The target is a carboxypeptidase regulatory-like domain-containing protein from Nostoc, possibly a single domain of it: MIPLIRSYTRSGVITDTQGQAIAGARVEAIQLDRGTRRFSVTNGAGVYYLEGLPQGKYALKINGKSAGSMKLEESSEAFQELNLQQPSIP

The starting binder is a nanobody, numbered sequentially along its chain rather than by an antibody scheme: QVQLVESGGGLVQAGGSLRLSCAASGSISSIDFEGWYRQAPGKERELVAAIDVSDGGTYYADSVKGRFTISRDNAKNTVYLQMNSLKPEDTAVYYCAAMDLARERQYWGQGTQVTVSS

The site spans target strand residues, including Ile30, Gly35, Arg37, Lys57, Ala59, Lys61, Ser66 and Lys71, and a loop running from Leu32 to Arg34. It mixes nonpolar surface with positive charge, and the nanobody meets it with all three CDR loops and part of its framework. Every structure and binding outcome described here comes from computer prediction, not from measurement. Each round makes one or more swaps in the parent, the best design so far, and is judged against it.

What does F33Y do in the binder's CDR1? The swap is computed to be unfavorable. Phe33 rests against the target's Ile30, Leu32 and Ala59, and tyrosine keeps these contacts while also reaching Lys61. The contacts alone do not explain the setback, though burying a hydroxyl with no hydrogen-bond partner may carry a cost.

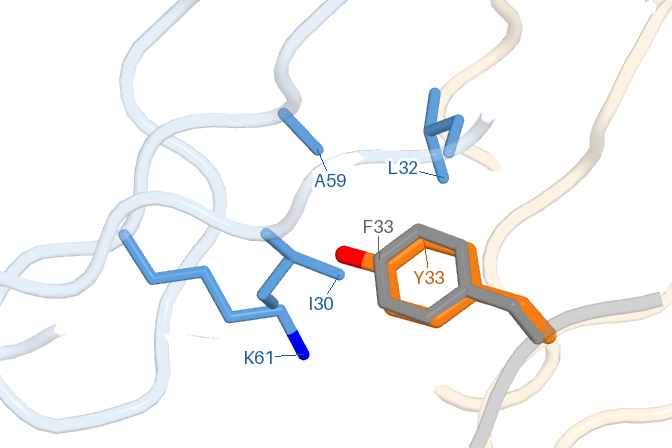
F33Y is shown near target Ile30, Leu32, Ala59 and Lys61, with the old side chain gray, the new one orange and target residues blue. Dashes in these pictures mark polar contacts in a single prediction; the text counts only contacts that most of the models share.

How does D52M in CDR2 fare? It is computed to be favorable and becomes the parent. Asp52 forms a salt bridge with target Lys61, which methionine trades for packing against target Ile30. Nearby, the binder's Phe33 shifts from target Ala59 to Gly35, and its Tyr60 backbone gains a hydrogen bond to target Lys57, while a few other contacts lapse. Covering nonpolar surface is probably worth more here than the charge pair.

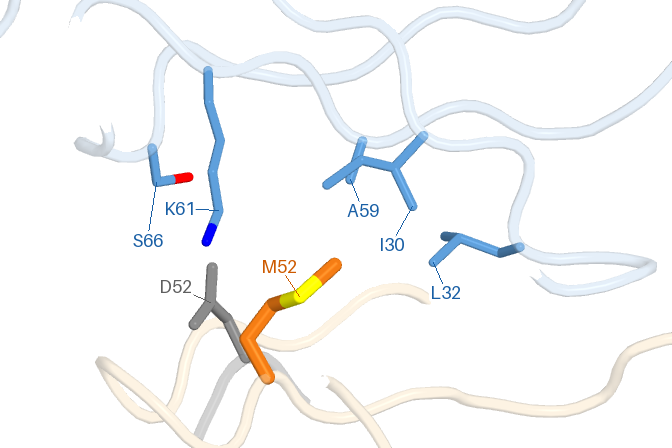
D52M is shown with target Ile30, Leu32, Ala59, Lys61 and Ser66.

What follows from S54Y/L101K, in CDR2 and CDR3? The pair is computed to be strongly unfavorable. In the parent, Ser54 hydrogen-bonds to target Lys61, and Leu101 lies across target Ile30, Gly35, Thr36 and Arg37. The variant has no reliable docked structure. A lysine beside Arg37 could be repelled, but the two swaps cannot be judged separately.

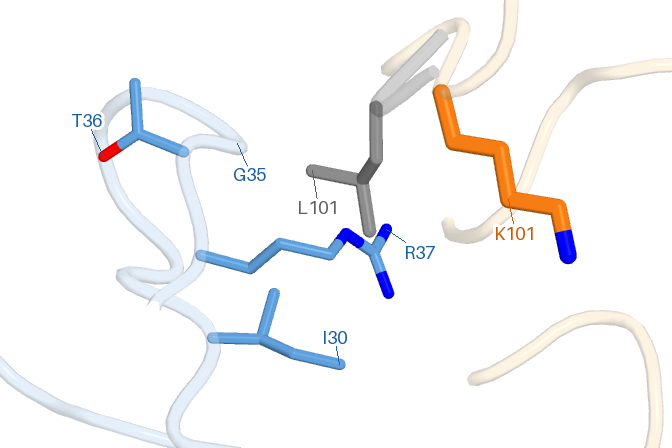
L101K is shown with target Ile30, Gly35, Thr36 and Arg37.

What happens with F33S? The change is computed to be highly unfavorable. The binder's phenyl ring covers target Ile30, Leu32 and Gly35, and with serine in its place the prediction settles on no convincing complex. A small polar side chain presumably leaves this central patch unfilled.

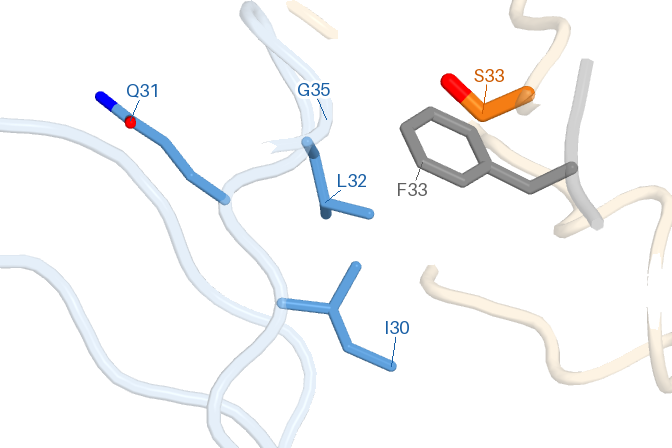
F33S is shown with target Ile30, Gln31, Leu32 and Gly35.

How does I31L/M99I, in CDR1 and CDR3, compare with the parent? It is computed to be unfavorable by a wide margin. The binder's Ile31 has no consistent contact with the target, while its Met99 leans on target Gly35. The variant cannot be placed with confidence. Both swaps alter branching and might disturb loop shape, but the contacts offer no clear explanation.

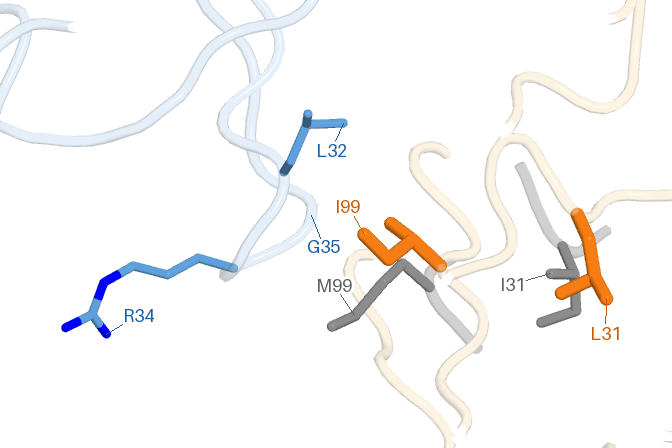
I31L/M99I is shown with target Leu32, Arg34 and Gly35.

What comes of Y59S/A102F, in CDR2 and CDR3? Together they are computed to be strongly unfavorable. The binder's Tyr59 spreads over target Leu32, Ala59 and Ser69, whereas its Ala102 only grazes target Arg37. No dependable binding arrangement emerges. Losing the broad ring is a plausible cause, although the added bulk at 102 could also matter.

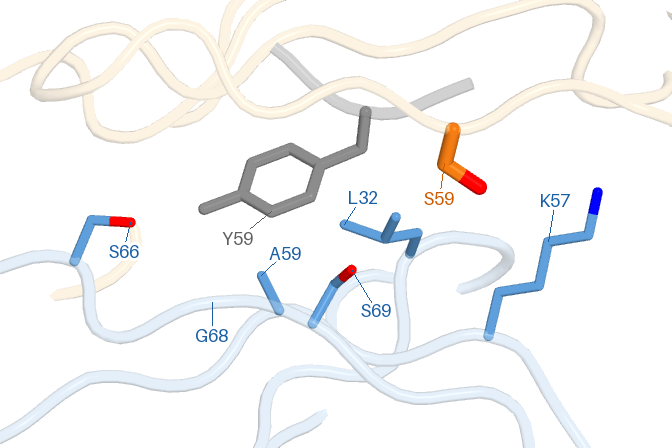
Y59S is shown with target Leu32, Lys57, Ala59, Ser66 and Ser69.

Where does Q106F in CDR3 leave the design? This swap is computed to be unfavorable. Gln106 hydrogen-bonds to the backbone of target Arg34. Phenylalanine sits against Arg34 and Gly35 but cannot make that bond, and the binder's Met52 slips from target Ile30 to Lys61. The exposed loop backbone seems better served by a polar partner.

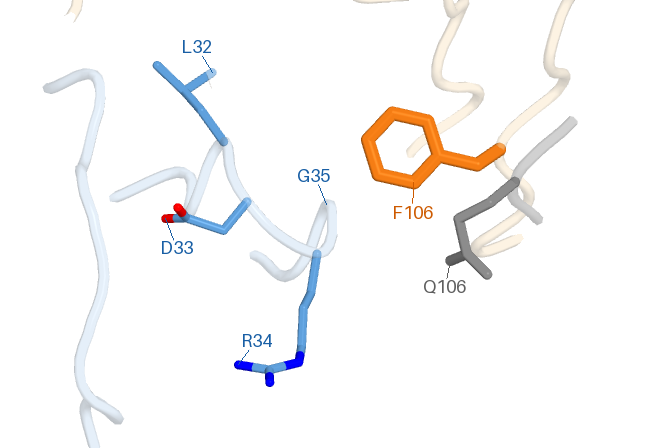
Q106F is shown with target Leu32, Asp33, Arg34 and Gly35.

What is the effect of F33L? It is computed to be very unfavorable. Leucine holds on to target Leu32 but misses Ile30 and Gly35, and the binder's Ala50 also loses touch with Leu32. Being nonpolar is apparently not enough at position 33, where the reach of a flat ring seems to count.

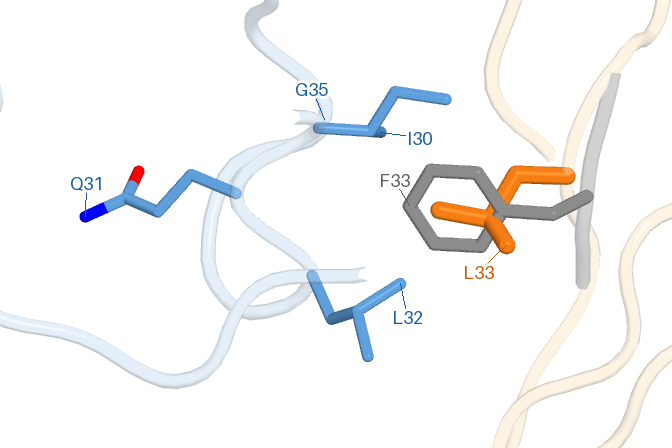
F33L is shown with target Ile30, Gln31, Leu32 and Gly35.

How does Y59L/M99Q perform? The combination is computed to be sharply unfavorable. It removes the binder's ring from target Leu32, Ala59 and Ser69, and makes the side chain beside target Gly35 more polar. The resulting complex is too uncertain to read, so either swap, or both, could be responsible.

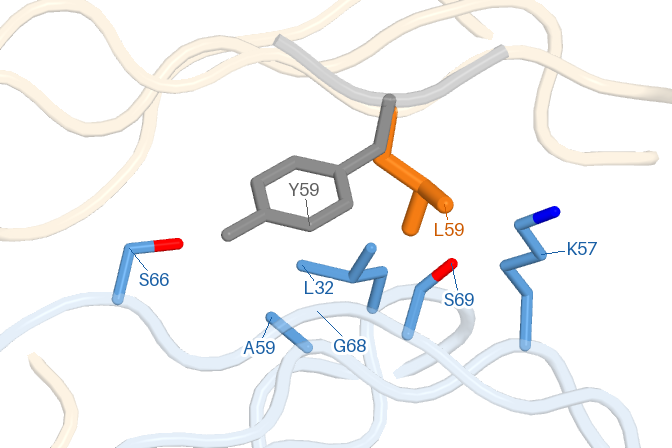
Y59L is laid onto the parent's pose, with target Leu32, Lys57, Ala59 and Ser69.

What does L101D bring? The swap is computed to be strongly unfavorable. Aspartate makes a salt bridge with target Arg37, as does the binder's Asp32, but leucine's packing on target Ile30, Gly35 and Thr36 disappears. Charge pairs must compete with water, and these probably cannot repay the lost nonpolar cover.

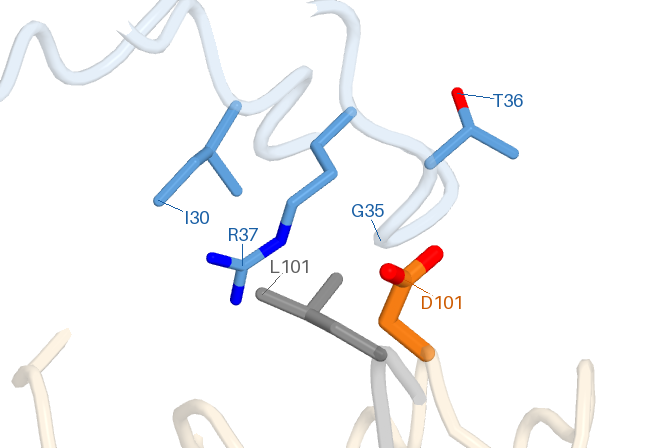
L101D is shown with target Ile30, Gly35, Thr36 and Arg37.

What about L101A? It too is computed to be highly unfavorable. Alanine merely brushes target Ile30, Gly35, Thr36 and Arg37, all of which leucine presses against, and the binder's Met52 loses Ile30 as well. Since no charge is introduced, the result suggests that leucine's bulk itself matters.

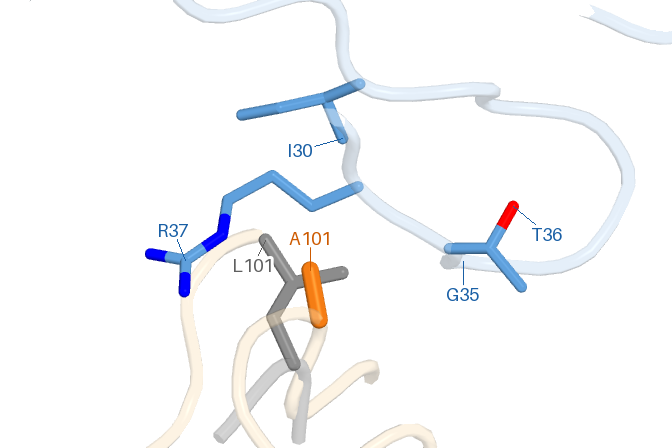
L101A is shown with target Ile30, Gly35, Thr36 and Arg37.

How does S54H turn out? It is computed to be roughly neutral, and the parent stays. Histidine gives up serine's hydrogen bond to target Lys61 and finds no lasting contact of its own. The binder's Asp55 forms a salt bridge with that lysine instead, which may offset the loss.

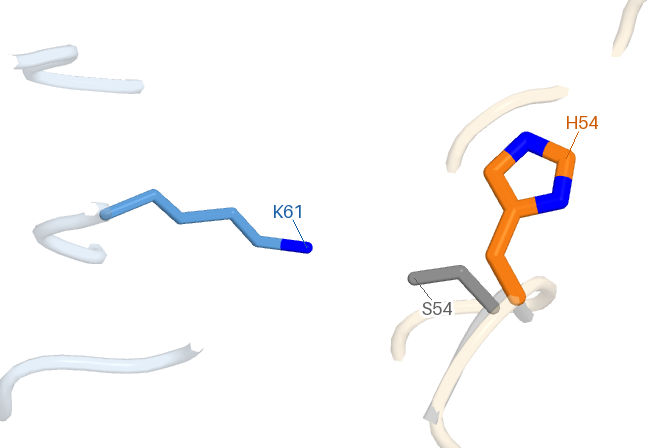
S54H is shown with target Lys61.

What does A50R do in CDR2? The swap is computed to be severely unfavorable. The binder's Ala50 tucks against target Leu32, and the arginine variant yields no trustworthy complex. A long, charged side chain probably has no room in this snug nonpolar spot, and target Lys57 nearby may repel it.

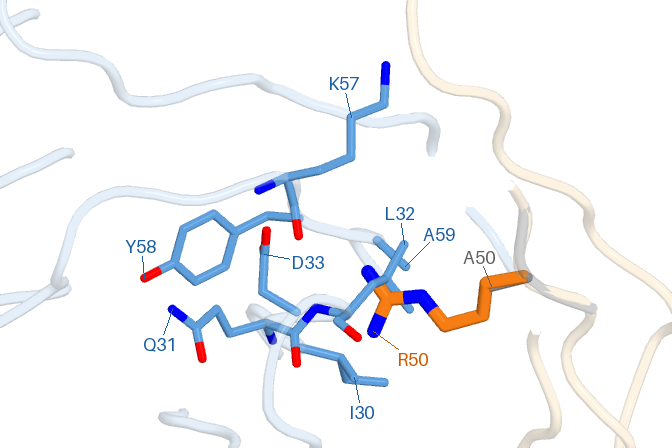
A50R is laid onto the parent's pose, with target Ile30, Leu32, Asp33, Lys57 and Ala59.

What results from F33S/D55P? The pair is computed to be strongly unfavorable. The ring over target Ile30, Leu32 and Gly35 is removed, along with an aspartate that only skims target Ser66, and the binder's placement becomes uncertain. F33S alone has a similar outcome, so this round says little about proline at 55.

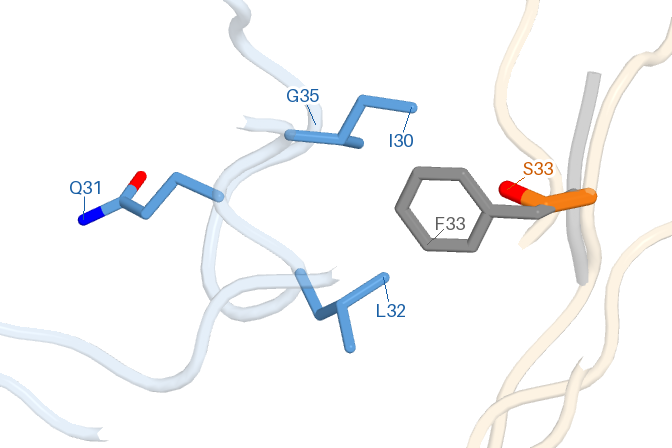
F33S is laid onto the parent's pose, with target Ile30, Gln31, Leu32 and Gly35.

How does F33Y/M99F measure up? It is computed to be about even with the parent and is not carried forward. Tyr33 keeps the ring's packing and adds hydrogen bonds to the backbone of target Leu32 and Gly35, while Phe99 rests on Gly35 as methionine does. The binder's Tyr60 loses its bond to target Lys57. A satisfied hydroxyl may be why tyrosine is tolerated here, but both the parent and position 99 differ from the first round.

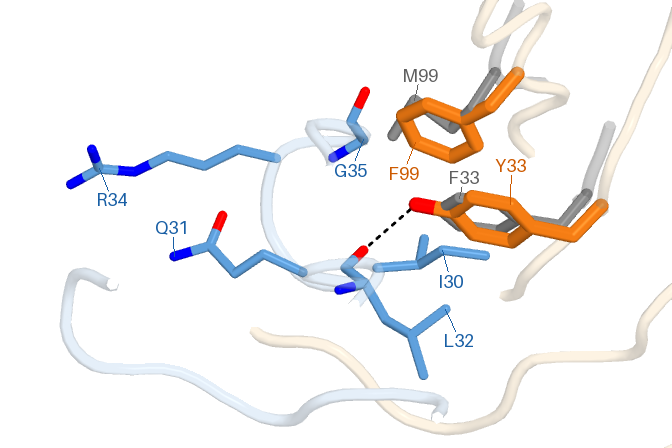
F33Y/M99F is shown with target Ile30, Leu32, Arg34 and Gly35.

What does S54D/G57A do in CDR2? The pair is computed to be favorable and becomes the new parent. Asp54 turns serine's hydrogen bond with target Lys61 into a salt bridge, and Ala57 lightly touches target Ser66, where glycine has no steady contact. The binder's Met52 now packs against Lys61 as well as Ile30. The charge pair may help, and alanine may stiffen the loop, but neither swap is tested alone.

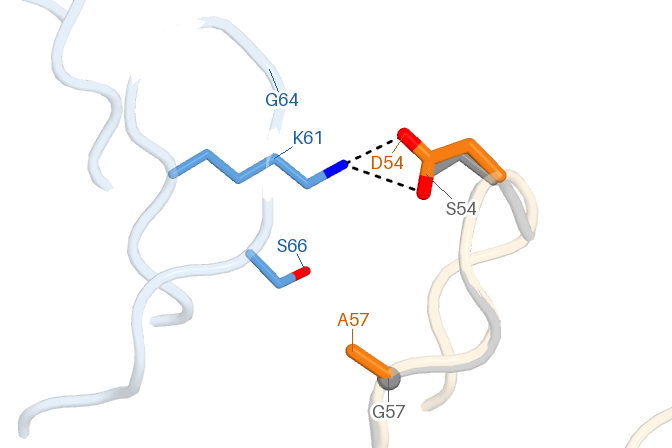
S54D/G57A is shown with target Lys61, Gly64 and Ser66.

What is the outcome of Y59Q? It is computed to be very unfavorable. Glutamine still touches target Leu32, reaches Lys57 and hydrogen-bonds to Ser69, but it leaves target Ala59 uncovered, and the binder's Met52 loses target Ile30. A slim polar chain appears to be a poor substitute for the broad ring.

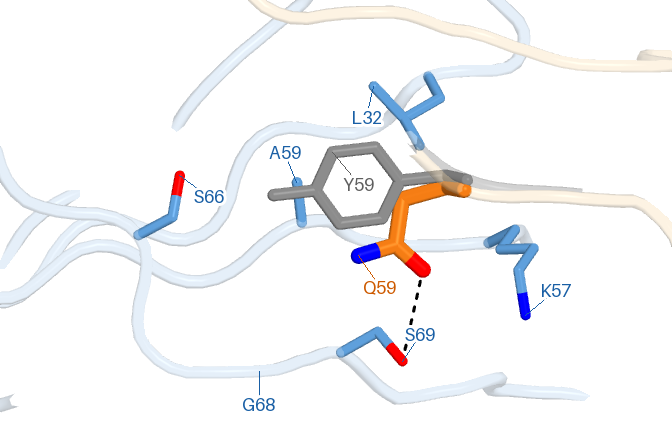
Y59Q is shown with target Leu32, Lys57, Ala59 and Ser69.

How does F33L/L101S fare? These swaps are computed to be unfavorable. Leu33 retains only target Leu32, and Ser101 touches and hydrogen-bonds to target Arg37, so both positions let go of Ile30 and Gly35. The drop is milder than for F33L alone on the earlier parent. New contacts from binder Asp32 to target Arg37 and binder Glu104 to target Thr36 may cushion it, though the reason is unclear.

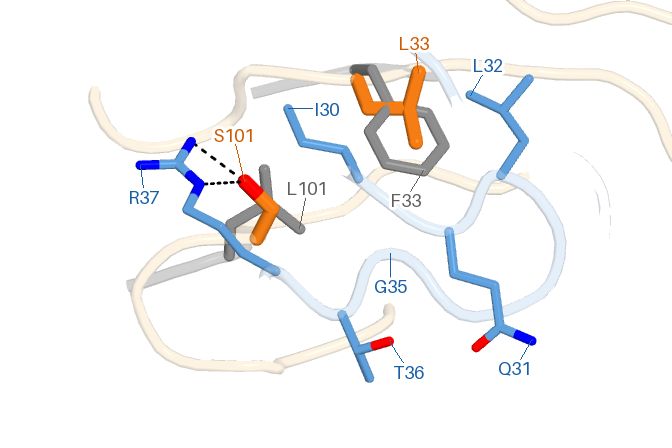
F33L/L101S is shown with target Ile30, Leu32, Gly35, Thr36 and Arg37.

What happens with F33Y/Y59S? The combination is computed to be strongly unfavorable. Tyr33 again packs well and bonds to the backbone of target Leu32 and Gly35. Ser59, however, makes only glancing contact with target Leu32 and Lys57, leaving Ala59 and Ser69 behind. Given the Y59Q result, the missing ring at 59 is the likelier cause, though this round does not isolate it.

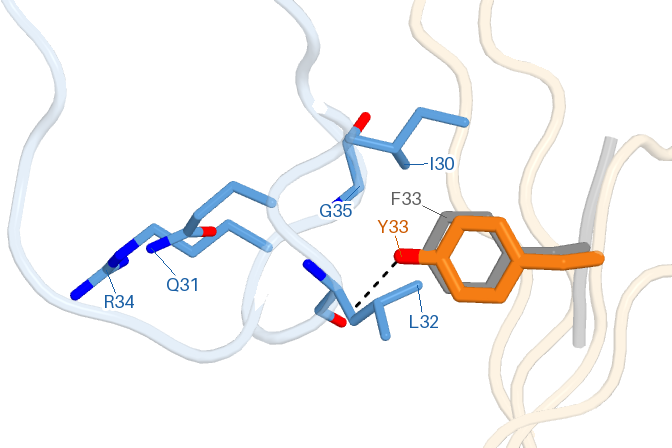
F33Y is shown with target Ile30, Leu32, Arg34 and Gly35.

The best design overall carries D52M/S54D/G57A, and it is computed to be far more favorable than the start, with a confidently predicted interface: QVQLVESGGGLVQAGGSLRLSCAASGSISSIDFEGWYRQAPGKERELVAAIMVDDGATYYADSVKGRFTISRDNAKNTVYLQMNSLKPEDTAVYYCAAMDLARERQYWGQGTQVTVSS

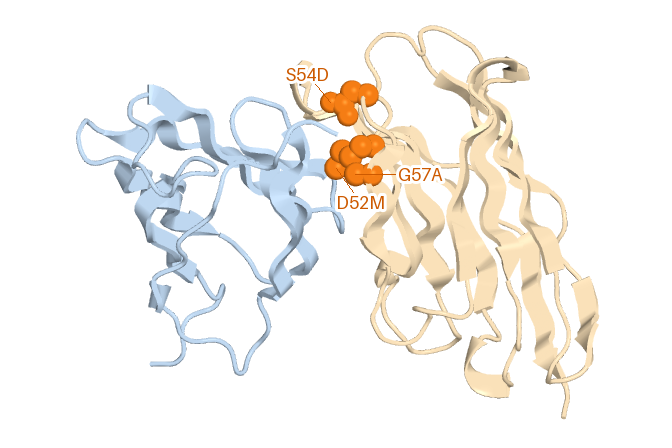
The whole final complex is shown with the target pale blue, the binder pale orange and the side chains that differ from the start as orange spheres.

The predictions favor a binder that covers the target's nonpolar patch around Ile30, Leu32, Gly35 and Ala59. That calls for an aromatic ring at binder position 33, with phenylalanine the safer choice, along with tyrosine at 59 and a bulky nonpolar residue such as leucine at 101. Methionine at 52 extends the cover over target Ile30, while a small residue at 50 and the framework's Leu47 fit against target Leu32.

Polar contacts are favored around this core. The binder's Gln106 and Tyr37 bond to the backbone of the target loop, and its Asp62 pairs with target Lys71. Asp54, introduced together with Ala57, pairs with target Lys61. The predictions argue against shrinking the side chains at 33, 59 or 101, putting a large charged residue at 50, or replacing the hydrogen bond at 106 with a ring. In these models, a new salt bridge or hydrogen bond does not make up for lost packing at the core.